A protein surface crowded with arginines and glutamates poses a chemical problem: a binder must accommodate both kinds of charge while covering the nonpolar groups between them. Here that surface belonged to a methylated-DNA-[protein]-cysteine S-methyltransferase DNA binding domain-containing protein from the bacterial candidate phyla, and the binder was an antibody Fv. All structures and binding changes described were predicted by computation, not observed.

Target sequence: MPVDSFSERVIRVIGKIPKGKAATYGQIAAMVYSPRAARMVGQVLRHLPRRMTAPWHRVINSKGMISIENLNVPKPEQARRLQEEGIAVSFRDGNYWVDLKKYLWNPK

Starting binder: VH: EVKLEESGGGLVQPGGSMKLSCVASGFIVRLYITNWVRQSPEKGLDWVAEIRNEGSKPVTHYAESVKGRFTISRDDSKNSVYLQMNNLRPEDTGIYYCTPMILYKMYWGQGTLVTVSA VL: DVVMTQTPLSLPVSLGDQASISCRSSQSLVDGNGDSVLHWFLQKPGQSPKLLIYKASERFSGVPERFSGSGSGTDFTLKISRVEAEDLGVYFCSQSRHDPITFGGGTKLEIK

This is the structural model for those sequences.
Amino acid sequence: MPVDSFSERVIRVIGKIPKGKAATYGQIAAMVYSPRAARMVGQVLRHLPRRMTAPWHRVINSKGMISIENLNVPKPEQARRLQEEGIAVSFRDGNYWVDLKKYLWNPK
Amino acid sequence: EVKLEESGGGLVQPGGSMKLSCVASGFIVRLYITNWVRQSPEKGLDWVAEIRNEGSKPVTHYAESVKGRFTISRDDSKNSVYLQMNNLRPEDTGIYYCTPMILYKMYWGQGTLVTVSA
Amino acid sequence: DVVMTQTPLSLPVSLGDQASISCRSSQSLVDGNGDSVLHWFLQKPGQSPKLLIYKASERFSGVPERFSGSGSGTDFTLKISRVEAEDLGVYFCSQSRHDPITFGGGTKLEIK
Repeated sequence: MPVDSFSERVIRVIGKIPKGKAATYGQIAAMVYSPRAARMVGQVLRHLPRRMTAPWHRVINSKGMISIENLNVPKPEQARRLQEEGIAVSFRDGNYWVDLKKYLWNPK
Repeated sequence: EVKLEESGGGLVQPGGSMKLSCVASGFIVRLYITNWVRQSPEKGLDWVAEIRNEGSKPVTHYAESVKGRFTISRDDSKNSVYLQMNNLRPEDTGIYYCTPMILYKMYWGQGTLVTVSA
Repeated sequence: DVVMTQTPLSLPVSLGDQASISCRSSQSLVDGNGDSVLHWFLQKPGQSPKLLIYKASERFSGVPERFSGSGSGTDFTLKISRVEAEDLGVYFCSQSRHDPITFGGGTKLEIK
């Protein structure tokens, strides 16, 4: 059953994010040809299974904050994976932050 | 369409070695967990091994019964997963399936038969 | 490992009957998002298993509406509202909430 669902397209784009770079929900939405669908990208990430292997950790919001609300993919684990790739992550006021000016993926 | 083609099974004597292959299309193997699961009349369906990424690193796990004898691996350029089986025992006999998990959905290939008999 | 117990082992039916298959797990299959990570498969004679239901109640693409899954936590049921000849075979449940993935022993759906 060859079906390329929205979720599968989102995961394919996430798979293109290079090690050591981050992408925003809106950037992913634009790359699946649905530029107003950043909220739907967020829904895909919110419902990811525990056994997810694609680099979901490289996706952050437009403010540079780790914002995935999915207990299968906890925020401290996302922060740890980013740090392991050489991305500086700061913790302030209960949230994890990444400097988008430094780490934002700029695809061609 | 997800398509999985297992190969490499056959008849082998105890103590022998064999390498199974799984060629996948319709999804990118690197982005999902892939298992080997085997089926025998004696044990039913029996998980053997998994490969997945954790961050940027491939990570593997094995059933205790095969640990140290079997190695799962992946070639991302060929979109393929492999199972190297060493020091085979009669209890390893069964049909081996390549089973990727795509967002909760477990897919099954056609299977490849491994028979370990003197 | 999580033990998956299926009942019955064999389920003889007449075509058009309703069929009901039970699966119980030794541990809760509820994940962090509240989903029960329990799946149902059909293996027809001479074929590999094929996905029917995932996450306890979600029908896989192309699976007829006569198949329904229910339950949560540790107790699960697969129902077939009107059995057809193509439904015959062995039904398995499986959990992927806990490592390793484990499977039920199967339920053979057969005529008579």

Numbering runs sequentially along each chain, not by an antibody scheme. Binder residues are marked VH or VL, and unmarked residues are the target's.

The first candidate combined VH N53R with VL D31Y/D99Y. VH Asn53 had made a backbone hydrogen bond to Thr53, VL Asp31 had hydrogen-bonded to Asn72, and VL Asp99 had formed salt bridges with Arg50 and Arg51. With these replacements, the binder was predicted to hold the target more loosely. It adopted a different pose, with VH Arg53 against Met40, VL Tyr31 against Val3 and Asp4, and VL Tyr99 against Met1. Removing two carboxylates and adding an arginine plausibly suited the basic site poorly.

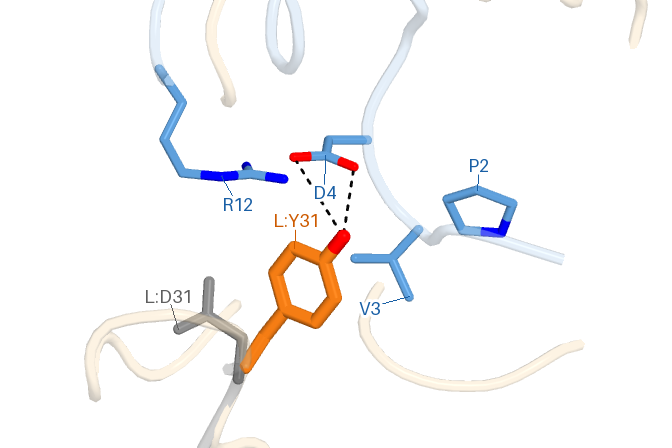
VL D31Y near Val3 and Asp4, with the old binder laid onto the new pose; the old side chain is gray, the new one orange and target residues blue. Each close-up shows one of several predicted models, with close polar atoms joined by dashes; a bond that most other predictions lack is treated as absent in the text.

The starting design remained the best design so far and next received VH R30G/L31S with VL S61Y. VH Arg30 had hydrogen-bonded to the Gly15 backbone, while VH Leu31 had rested on Ile11, Gly15 and Ala54 and paired its backbone with that of Ala54. VL Ser61 had no stable contact. Carrying these replacements, the binder was predicted to bind far worse. No reliable pose emerged, so any explanation rests on the old contacts: serine probably could not cover the leucine's nonpolar patch.

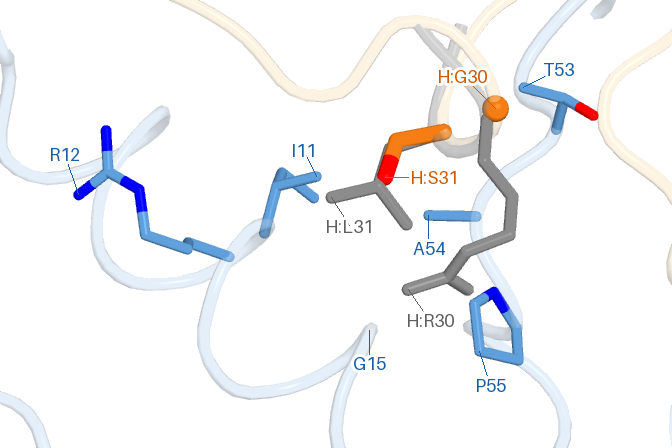
VH R30G/L31S laid onto the earlier pose, near Ile11, Gly15 and Ala54.

VH R30I was then joined to VL N33H/I101R. Besides VH Arg30 at Gly15, this involved VL Asn33, which had hydrogen-bonded to Asn70 and the Arg46 backbone, and VL Ile101, which had grazed Arg51. The candidate showed a large loss of predicted affinity, and its placement was uncertain. Lost hydrogen bonds and a new positive charge near Arg51 were both possible causes.

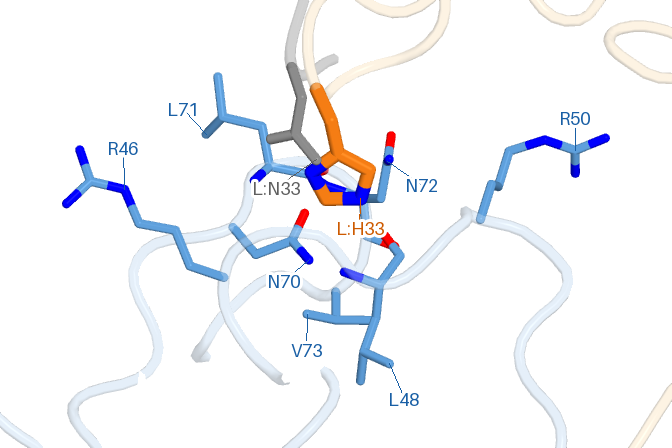
VL N33H laid onto the earlier pose, near Arg46, Asn70 and Asn72.

VH R30K with VL N33I altered two of the same hydrogen-bonding residues, facing Gly15 and Arg46/Asn70 respectively. For predicted binding, the pair was strongly detrimental and left no dependable pose. Lysine kept the charge but not arginine's hydrogen-bonding geometry, and an isoleucine side chain cannot hydrogen-bond at all. Either could have mattered.

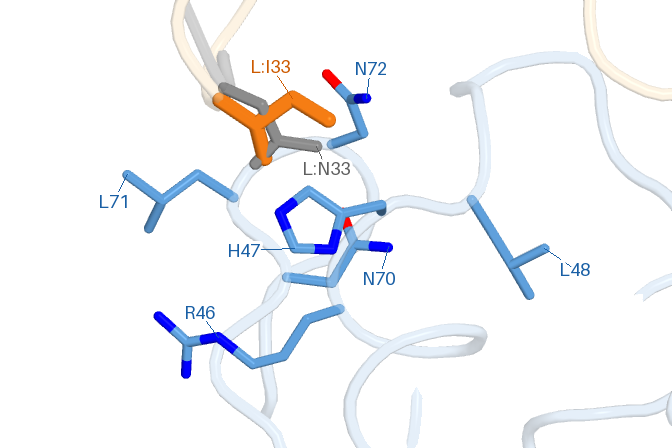
VL N33I near Arg46 and Asn70.

In VH Y104G/K105Y, the original tyrosine had lain against Pro49 and the lysine had only brushed Glu8. Binding was computed to be much weaker, with no settled pose. Aromatic rings stack well on proline, and a tyrosine one position along probably could not recover that contact.

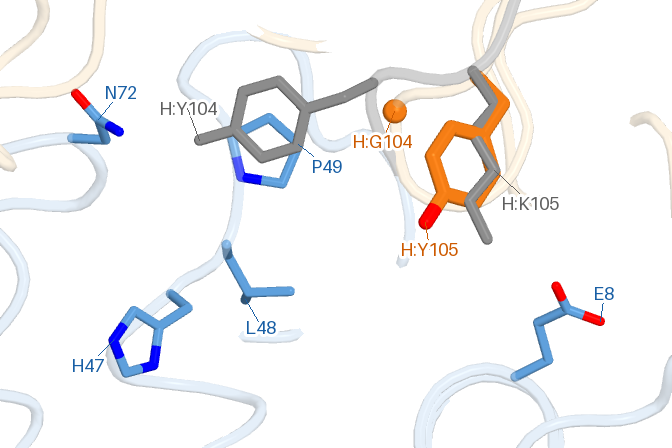
VH Y104G/K105Y laid onto the earlier pose, near Pro49 and Glu8.

The next candidate carried VH N53Y with VL G32R/S96G. VH Asn53 and VL Gly32 had made backbone hydrogen bonds to Thr53 and Asn72, and VL Ser96 had skimmed Arg51. This binder roughly matched the best design so far in predicted binding and was not retained. VH Tyr53 lay against Thr53, VL Arg32 against Leu71, and the VL Gly96 backbone bonded to Arg50. These gains may have offset the losses, which included the bond from VH Arg30 to Gly15. That bond was therefore apparently dispensable, at least here.

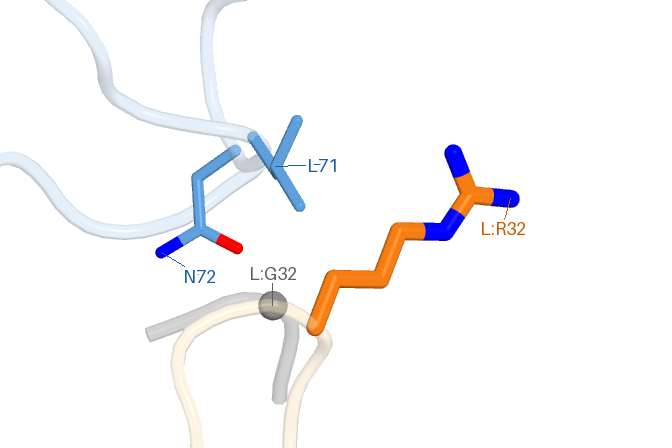
VL G32R beside Leu71 and Asn72.

VH G55R was paired with VL F60L. The glycine had lightly touched His57, Arg81 and Glu85, whereas the phenylalanine had no lasting target contact. The binder was predicted to attach much more loosely and could not be placed with confidence. Arginine may have crowded this turn or been repelled by Arg81, although an indirect effect of the VL replacement could not be excluded.

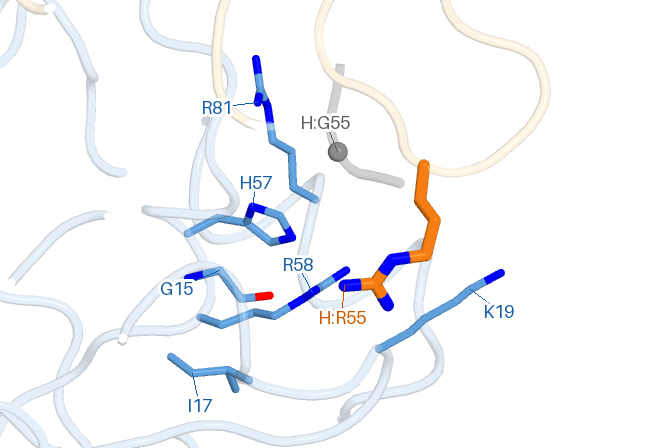
VH G55R laid onto the earlier pose, near His57, Arg58 and Arg81.

VH Y32S/Y104V with VL G32K replaced the rings lying on Ile11 and Met52 and on Pro49, along with the glycine bonded to Asn72. So altered, the binder was expected to bind far worse, and no trustworthy pose was found. Since an earlier candidate had tolerated a long cation at VL position 32, the missing rings were the likelier cause.

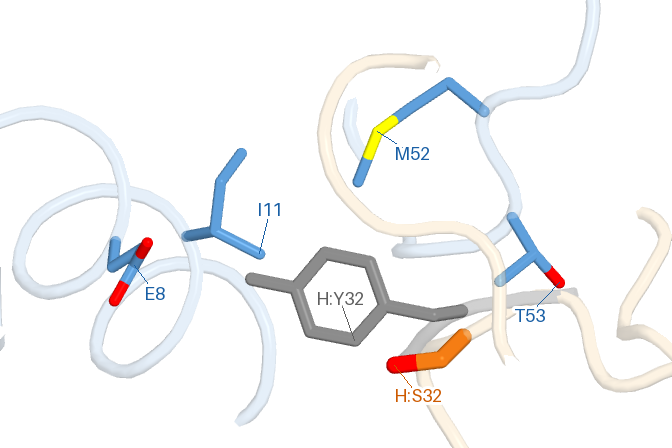
VH Y32S laid onto the earlier pose, near Ile11 and Met52.

In VH I102V/K105N with VL D31Y, the old VH isoleucine had pressed against Glu8, the lysine had grazed it, and the VL aspartate had bonded to Asn72. Predicted affinity fell steeply and the pose was unresolved. VL D31Y had now appeared in two weaker candidates, which cast suspicion on it without isolating its effect.

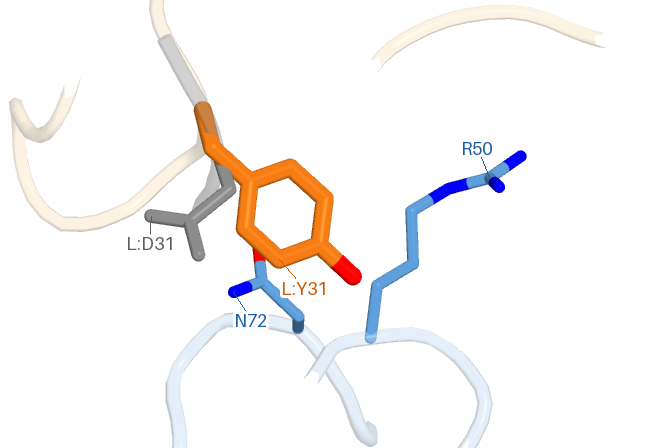
VL D31Y near Arg50 and Asn72.

VH L31M/L103R changed one leucine that had covered Ile11, Gly15 and Ala54 and another that had touched Ser7 and Pro49. For modelled binding, the combination was highly unfavorable, yielding no credible pose. Methionine is a fairly conservative substitute, so a charge in the largely nonpolar surroundings of VH position 103 seemed the more probable difficulty.

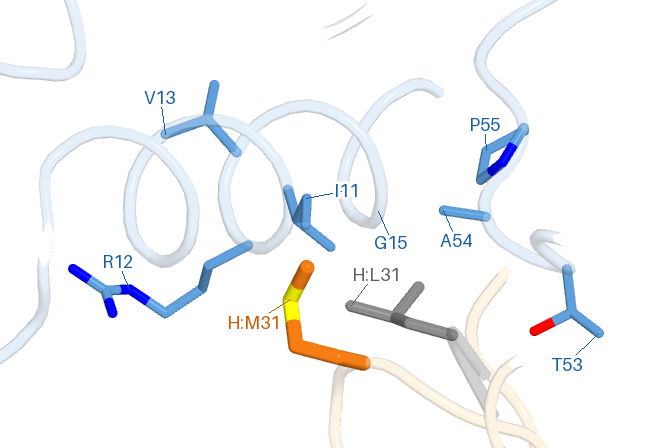
VH L31M near Ile11, Gly15 and Ala54.

VH G55R/S56N again replaced the glycine near His57, Arg81 and Glu85, together with a serine that had touched Lys19 and hydrogen-bonded to Arg58 and Glu85. The computation gave much weaker binding and no definite pose. Both candidates containing VH G55R had fared alike, consistent with a turn that had little room for a large cation.

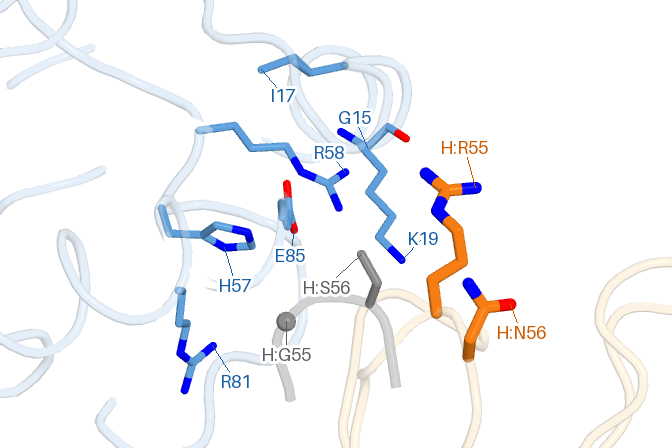
VH G55R/S56N laid onto the earlier pose, near Lys19, Arg58, Arg81 and Glu85.

VH Y104L with VL S96K exchanged the ring on Pro49 and the serine at the edge of Arg51. This candidate fell far short of the best design so far in predicted binding, without a reliable pose. Leucine kept nonpolar bulk but lacked a flat face, and lysine may have brought like charges together.

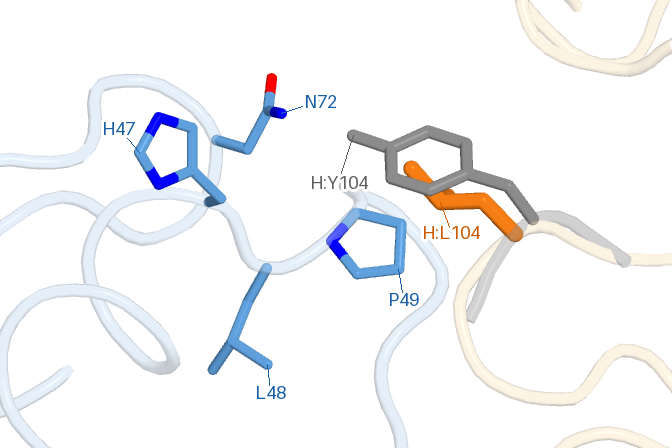
VH Y104L laid onto the earlier pose, near Leu48 and Pro49.

VH I33A/R52W replaced two residues with only glancing contacts, the isoleucine with Arg51 and Thr53 and the arginine with Thr53. The binder was predicted to hold the target more tightly and became the best design so far. VH Trp52 lay against Arg51, while VH Ala33 remained peripheral. VH Leu31 and VH Tyr32 gained backbone hydrogen bonds to Thr53, although contacts with Gly15 and Glu8 were lost. An indole can make a cation–π interaction with arginine where a second arginine would be repelled, and the smaller alanine may have made room for it.

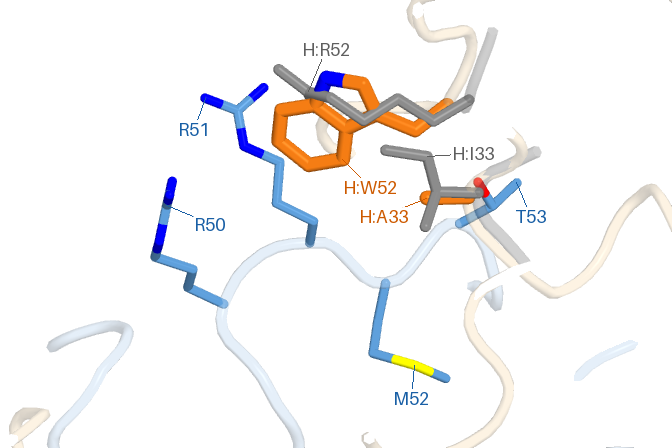
VH I33A/R52W beside Arg51, Met52 and Thr53.

That design then received VH W52R/L103F with VL R97Q. VH Trp52 had covered Arg51, VH Leu103 had touched Ser7 and Met52, and VL Arg97 had made a backbone hydrogen bond to Arg50 despite their like charges. Carrying these replacements, the binder was predicted to bind worse. VH Phe103 reached Ile11 and Leu48 as well, and VL Gln97 kept the bond without the repulsion. However, VH Arg52 now sat close to Arg50 and Arg51, and the backbone of VH Leu31 no longer paired with that of Thr53. The reversion probably outweighed any benefit from the other replacements.

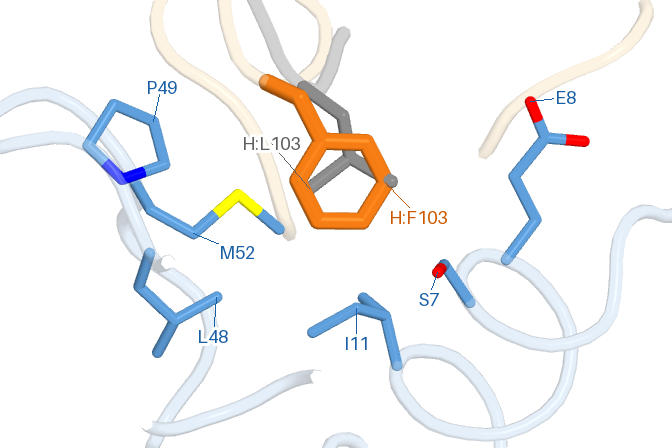
VH L103F among Ser7, Ile11, Leu48 and Met52.

VH L31G/Y32D/Y104N was also built on the tryptophan-bearing design. There the leucine and first tyrosine had together covered Ile11, Met52 and Ala54 and bonded to Thr53. The second tyrosine had lain on Leu48 and Pro49 and bonded to the His47 backbone. The candidate suffered a large predicted affinity loss and had no convincing pose, presumably because small or polar residues left these nonpolar surfaces uncovered.

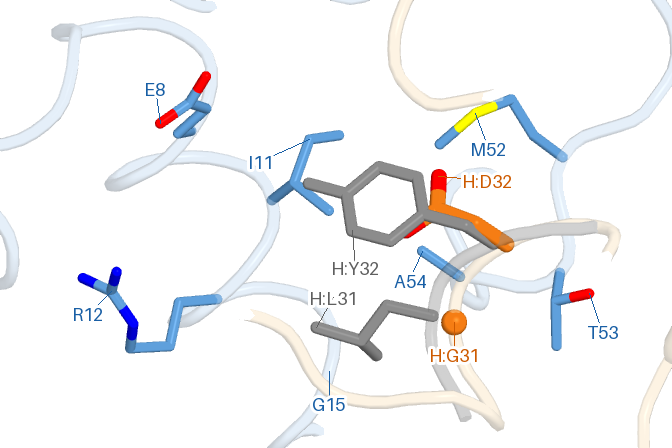
VH L31G/Y32D laid onto the earlier pose, near Ile11, Met52, Thr53 and Ala54.

In VH N53S/E54I with VL V37L, the asparagine had touched and bonded to Thr53, the glutamate had sat near the like charge of Glu77, and the valine had no stable contact. For predicted binding, this set was beneficial, and it was carried forward. VH Ser53 preserved the Thr53 contacts, VH Ile54 rested against Arg81, and VL Leu37 stayed clear of the target. VH Ala33 gained packing on Arg51 and VH Trp52 on Met52, while losses included a salt bridge from VH Lys105 to Glu8. Exchanging repulsion for packing at VH position 54 was the likeliest explanation, although that replacement was never tested alone.

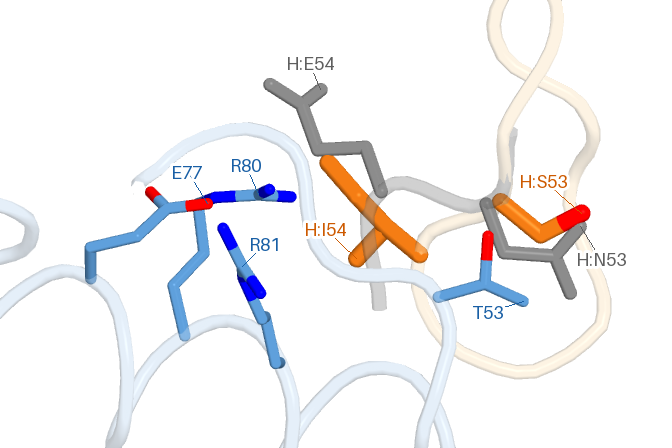
VH N53S/E54I near Thr53, Glu77 and Arg81.

This was the best design overall. It carried VH I33A/R52W/N53S/E54I and VL V37L, had a confidently modelled interface, and was predicted to bind far better than the start.

Final binder: VH: EVKLEESGGGLVQPGGSMKLSCVASGFIVRLYATNWVRQSPEKGLDWVAEIWSIGSKPVTHYAESVKGRFTISRDDSKNSVYLQMNNLRPEDTGIYYCTPMILYKMYWGQGTLVTVSA VL: DVVMTQTPLSLPVSLGDQASISCRSSQSLVDGNGDSLLHWFLQKPGQSPKLLIYKASERFSGVPERFSGSGSGTDFTLKISRVEAEDLGVYFCSQSRHDPITFGGGTKLEIK

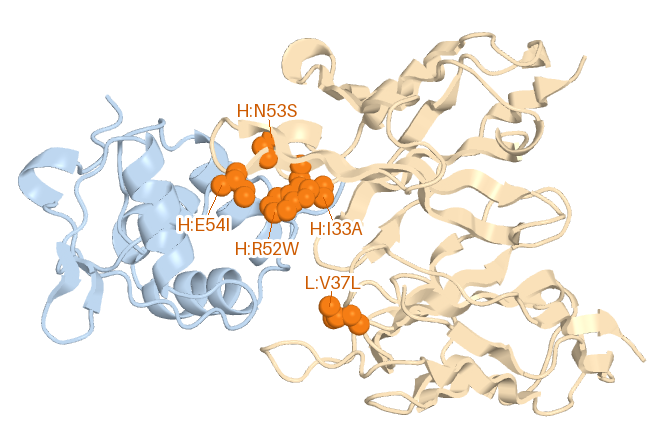
The final complex, with the target pale blue, the binder pale orange and side chains that differ from the start as orange spheres.

The predictions favored a binder that surrounded Arg50 and Arg51 with complementary chemistry: carboxylates at VH Glu50 and VL Asp99, and an aromatic face at VH Trp52 beside a small VH Ala33. They favored nonpolar cover from VH Leu31, VH Tyr32 and VH Leu103 around Ile11, with VH Tyr104 on Pro49 and backbone hydrogen bonds to Thr53 and Ala54. At the edge, they favored a nonpolar VH Ile54 against Arg81, a compact VH Gly55, and VH Lys57 paired with Glu84. Because replacements always came in groups, each preference remained an inference. The changes to avoid appeared to be added positive charge near Arg50, Arg51 or Arg81, a carboxylate facing Glu77, and loss of the rings or nonpolar bulk over Ile11, Pro49 and Met52.